# Designing a nanobody against a mouse rhodanese domain

This site on the rhodanese domain of mouse thiosulfate sulfurtransferase/rhodanese-like domain-containing protein 3 posed a mixed chemical problem. Aromatic and aliphatic side chains lay among charged residues and exposed backbone, so a binder had to cover greasy surface without leaving polar groups unpaired.

Target sequence: NSKDIMLIDVRNTLEILEQGKIPGSINIPLDEVGEALQMNPVDFKEKYCQVKPSKSDRLVFSCLAGVRSKKAMDTAISLGFNSAQHYAGGWKEWVTYEISEEK

Starting nanobody: QLQLVESGGGLVQAGGSMRLSCAASGTDYILVMGWHRQAPGKQRELVARIIGGDTYYDDSVKGRFTISRDNTKNTVYLQMNSLKVEDTAVYYCAALALGPEPSPRLYYYWGQGTQVTVSS

Every structure, and every gain, loss or tie described here, was estimated by computation rather than measured. Each trial mutated the baseline, the best nanobody so far. Numbering is sequential along each chain and follows no antibody scheme; CDR1 to CDR3 are the nanobody's binding loops.

1. Leucine 31 to lysine replaced a CDR1 residue that rested on target Trp94. The mutant was predicted to stick far worse than the baseline. It could not be placed reliably on the target, perhaps because burying a charge against an aromatic ring was too costly.

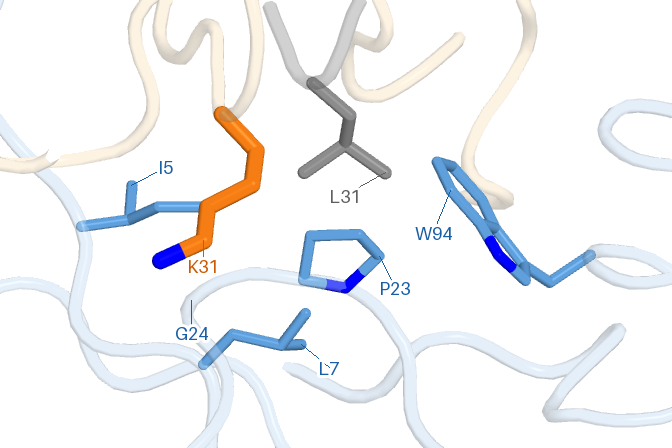
Leucine 31 to lysine near target Ile5, Pro23 and Trp94, with the old side chain gray, the new one orange and target residues blue. The close-ups each come from a single predicted structure, whose polar contacts are dashed; the discussion ignores those that don't recur across predictions.

2. Threonine 27 to glutamine in CDR1 accompanied proline 100 to leucine in CDR3. The threonine had grazed target Arg58, and the proline's backbone had hydrogen-bonded to target Gln85. The computed result was parity, and the baseline stayed. Glutamine found no lasting contact and leucine only brushed those two residues, suggesting that the original contacts contributed little.

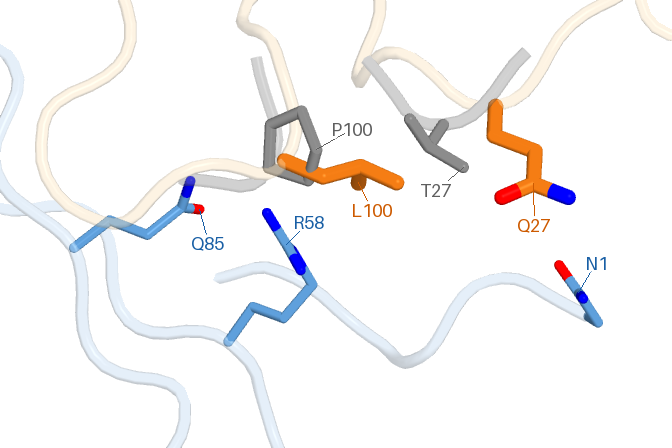
Threonine 27 to glutamine and proline 100 to leucine, with target Arg58 and Gln85.

3. Isoleucine 51 to alanine in CDR2 came with proline 102 to tyrosine in CDR3. The isoleucine had touched target Pro23 and Ser100, while the proline shared a backbone hydrogen bond with target His86. When both were introduced, predicted binding improved greatly, making this the baseline. Alanine retained target Pro23, and tyrosine skimmed target Gln85. Binder Leu96 and Leu106 gained contact with target Trp94, although binder Gly99 and Ser103 each lost a hydrogen bond. Better hydrophobic packing may have outweighed those losses, but neither mutation could be credited alone.

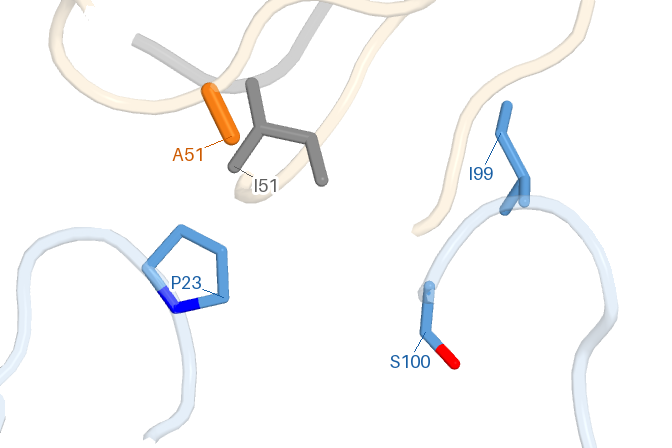
Isoleucine 51 to alanine, with target Pro23, Ile99 and Ser100.

4. Glycine 99 to serine and tyrosine 102 to proline both altered CDR3. The glycine's backbone had bonded to target Arg58, and the tyrosine had skimmed target Gln85. The pair was predicted to come out behind the baseline. Serine held no stable contact and proline only grazed Gln85, though binder Pro100 gained a backbone bond to it. The loop may have needed glycine's flexibility, but either mutation could have been responsible.

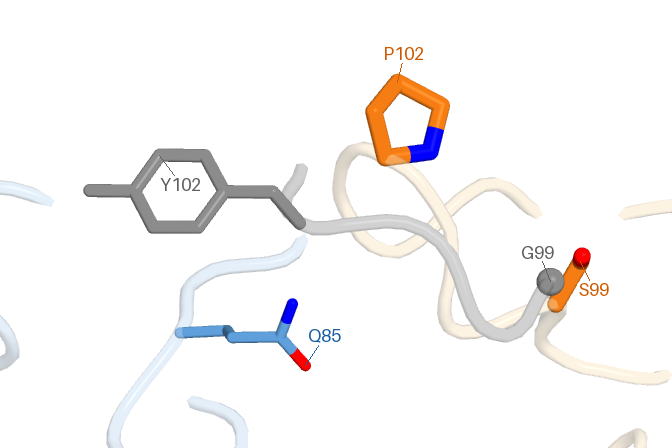
Glycine 99 to serine and tyrosine 102 to proline, with target Gln85.

5. Glycine 34 to tyrosine in CDR1 joined arginine 49 to lysine in CDR2. The glycine had just reached target Ile99; the arginine lay against it and bonded to the backbone of target Glu101. Modelled binding was judged far worse. Tyrosine packed against and hydrogen-bonded to that glutamate, which lysine scarcely reached. The nanobody shifted and lost contacts with target Trp94 and Ile99, probably a poor exchange.

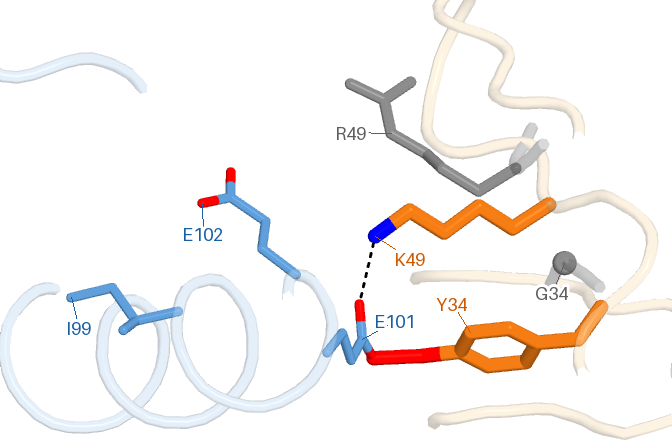
Glycine 34 to tyrosine and arginine 49 to lysine, with target Ile99 and Glu101.

6. Leucine 106 to valine shortened a CDR3 side chain nestled against target Tyr87, Trp94 and Tyr97. This was expected to make the nanobody a weaker binder. Valine kept both tyrosines but lost the tryptophan, suggesting that leucine's extra reach mattered.

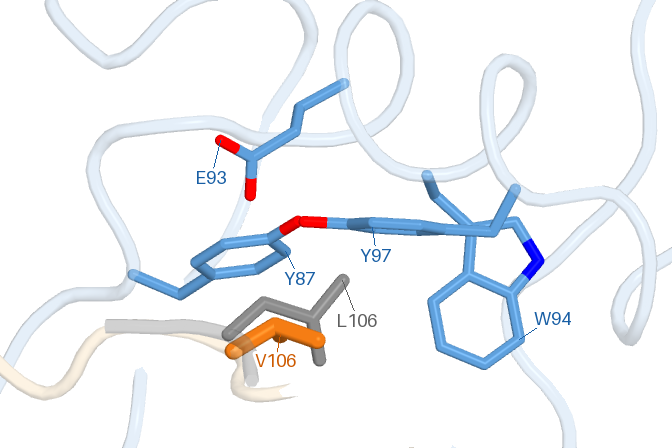
Leucine 106 to valine, with target Tyr87, Trp94 and Tyr97.

7. Glycine 52 to aspartate added a side chain at a CDR2 position with no persistent target contact. The mutant was predicted to stick better and became the baseline. Aspartate settled against target Pro23 and Gly24 and hydrogen-bonded to the latter's backbone, plausibly anchoring CDR2 to this loop.

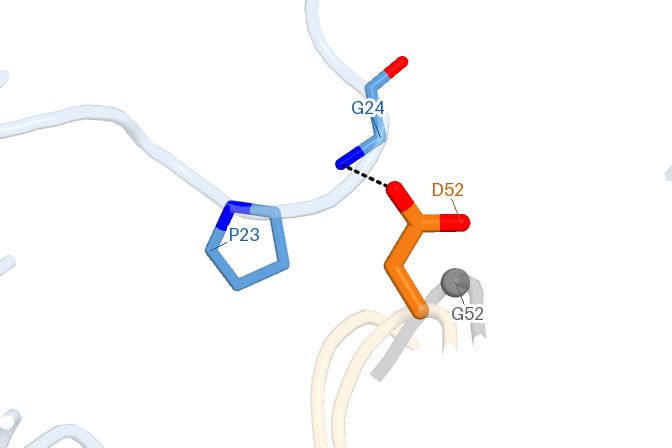
Glycine 52 to aspartate, with target Pro23 and Gly24.

8. Leucine 96 to glutamine and tyrosine 108 to phenylalanine changed two CDR3 residues that touched target Tyr97 and Ile99; the leucine also met target Trp94. The computed result was a large loss of binding. Phenylalanine kept its partners and glutamine added bonds to the target backbone, but binder His36, Leu46 and Arg49 lost packing at target Glu98 or Ile99. A polar amide may have unsettled this patch, though the missing hydroxyl could also have mattered.

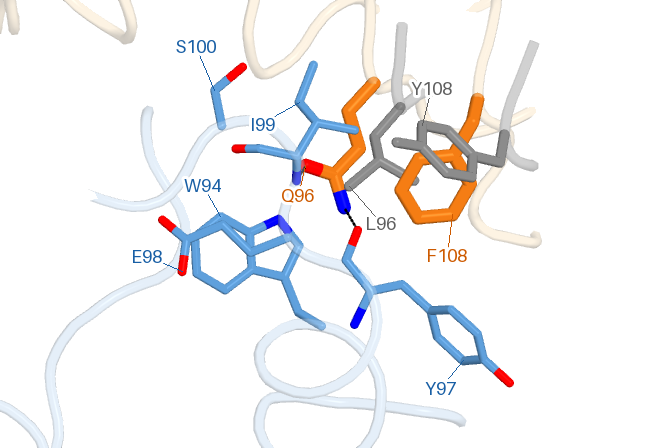
Leucine 96 to glutamine and tyrosine 108 to phenylalanine, with target Trp94, Tyr97 and Ile99.

9. Arginine 49 to histidine replaced the CDR2 residue that lay against target Ile99 and bonded to the backbones of target Ile99 and Glu101. When it was introduced, predicted binding declined. Histidine preserved those contacts, but binder Asp52 lost its bond to target Gly24, so the cost may have been indirect.

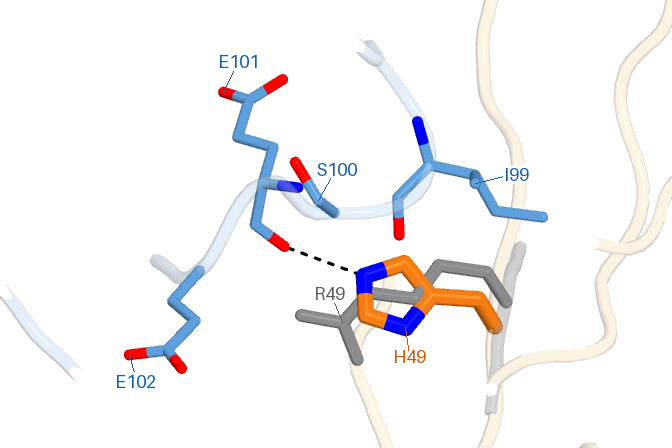
Arginine 49 to histidine, with target Ile99, Ser100 and Glu101.

10. Glycine 34 to isoleucine enlarged the CDR1 residue that lightly touched target Ile99. It was expected to finish far behind the baseline. Isoleucine made no consistent contact, and binder Leu31, His36 and Leu46 lost their contacts with target Trp94, Ile99 and Glu98, respectively. The added bulk probably disturbed the surrounding fit.

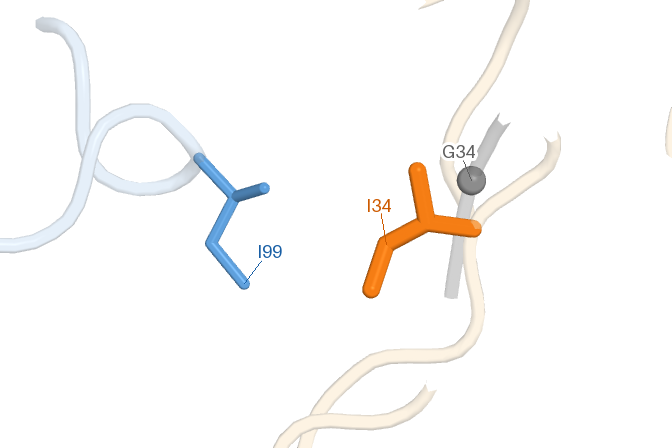
Glycine 34 to isoleucine, with target Ile99.

11. Valine 32 to leucine in CDR1 was paired with leucine 96 to tyrosine in CDR3. Both originals had contacted target Trp94 and Ile99, and the leucine also met target Tyr97. Computed binding was judged far worse. Both replacements kept Trp94 but lost Ile99, as did binder His36 and Leu46 in Ile99's case. New polar contacts, including a salt bridge from binder Arg49 to target Glu98, apparently could not compensate.

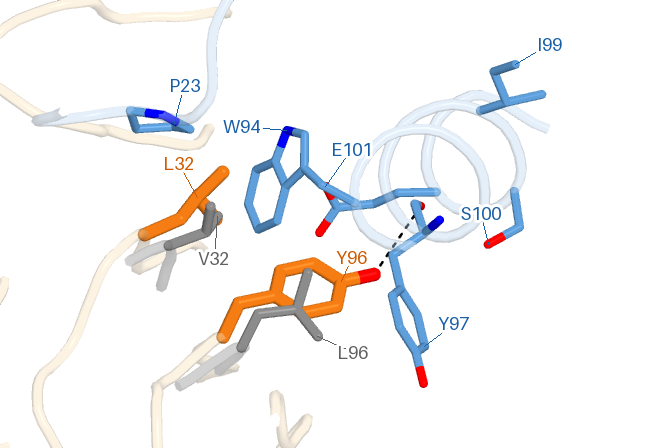
Valine 32 to leucine and leucine 96 to tyrosine, with target Trp94, Tyr97 and Ile99.

12. Aspartate 52 to tyrosine in CDR2 came with leucine 98 to histidine in CDR3. The aspartate had held target Pro23 and Gly24, and the leucine had leaned on target Tyr87. Together they were predicted to weaken binding greatly. No dependable bound arrangement emerged, so contacts could not explain the loss or assign it to either mutation.

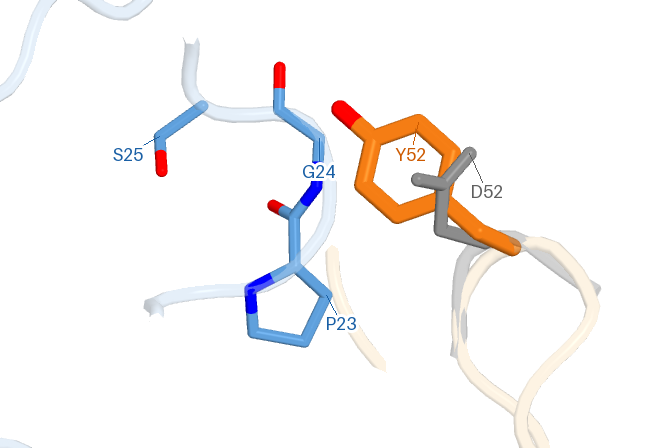
Aspartate 52 to tyrosine, laid onto the earlier design's pose, with target Pro23, Gly24 and Ser25.

13. Glycine 34 to aspartate put a charge where CDR1 had brushed target Ile99. The mutant was predicted to stick far worse, and its placement was uncertain. Given the tyrosine and isoleucine results, lack of room seemed the simplest explanation, with charge burial a possible extra cost.

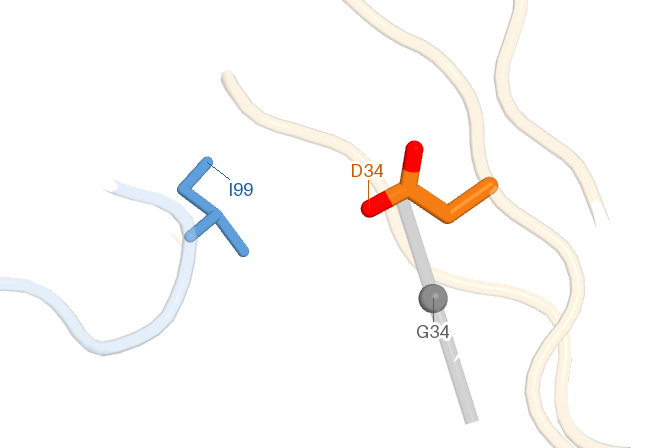
Glycine 34 to aspartate, with target Ile99.

14. Glutamate 101 to aspartate shortened a binder CDR3 residue whose backbone bonded to target Gln85. The modelled result was a loss of binding relative to the baseline. The bond survived, leaving the outcome unexplained by the contacts.

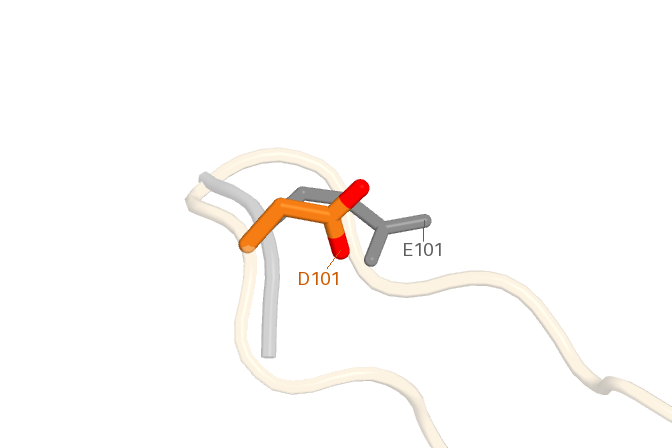
Glutamate 101 to aspartate in the binder, with no target residue close enough to draw.

15. Valine 32 to leucine, now alone, lengthened the CDR1 side chain touching target Trp94 and Ile99. When it was introduced, predicted binding fell sharply. Leucine kept only Ile99, and binder Asp52 lost its bond to target Gly24, although binder Tyr56 gained contact with target Glu102. In both of its trials leucine held just one of valine's two partners, suggesting a tight size limit.

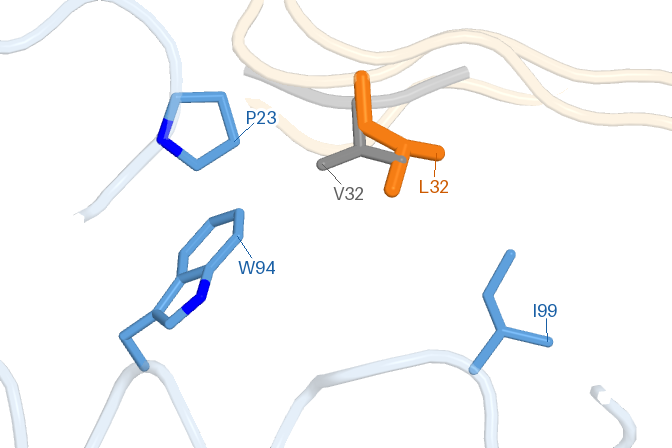
Valine 32 to leucine, with target Pro23, Trp94 and Ile99.

16. Aspartate 52 to asparagine in CDR2 accompanied glutamate 101 to serine in CDR3. The aspartate had engaged target Pro23 and Gly24, and the glutamate's backbone had bonded to target Gln85. The pair was expected to come out far behind the baseline. Serine kept its backbone bond, asparagine retained only packing against Gly24, and binder Gly99 lost its bond to target Arg58. A carboxylate may have suited the target loop better, but the two effects were not separated.

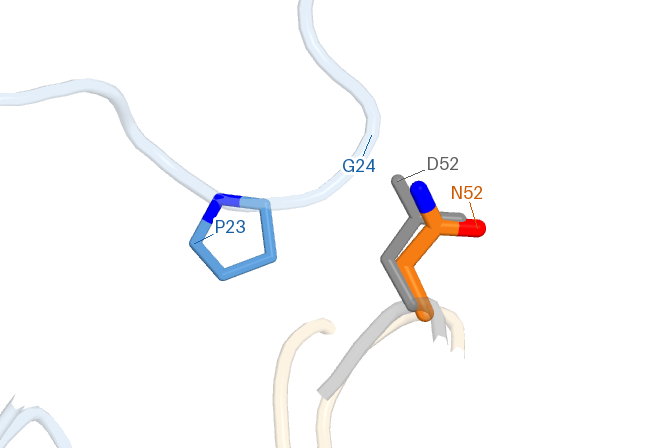
Aspartate 52 to asparagine, with target Pro23 and Gly24.

The best design came from trial 7 and carried isoleucine 51 to alanine, glycine 52 to aspartate and proline 102 to tyrosine. It was predicted to bind far better than the start, with moderate confidence in its modelled interface.

Final nanobody: QLQLVESGGGLVQAGGSMRLSCAASGTDYILVMGWHRQAPGKQRELVARIADGDTYYDDSVKGRFTISRDNTKNTVYLQMNSLKVEDTAVYYCAALALGPEYSPRLYYYWGQGTQVTVSS

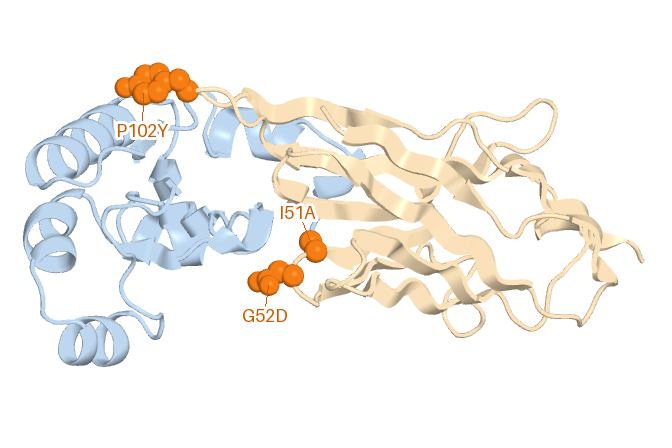
The whole final complex, with the target pale blue, the binder pale orange and side chains that differ from the start as orange spheres.

The predictions favored closely fitted hydrophobic cover over target Tyr87, Trp94, Tyr97 and Ile99, supplied by binder Leu31, Val32, Leu96, Leu98, Leu106 and Tyr108, with framework His36 and Leu46 alongside. Around that core, they favored binder Arg49 and Asp52 for hydrogen bonds to the target backbone, and Ala51 together with Tyr102. Binder Gly99 and Glu101 tied the CDR3 backbone to target strand residues.

They disfavored every side chain tried at binder position 34, lysine at 31, extra length at 32, and shorter residues at 101 or 106. Variants with glutamine or tyrosine at 96 also fared poorly, each alongside another mutation. Overall, the predictions favored new polar contacts only when the packing around target Trp94 and Ile99 survived.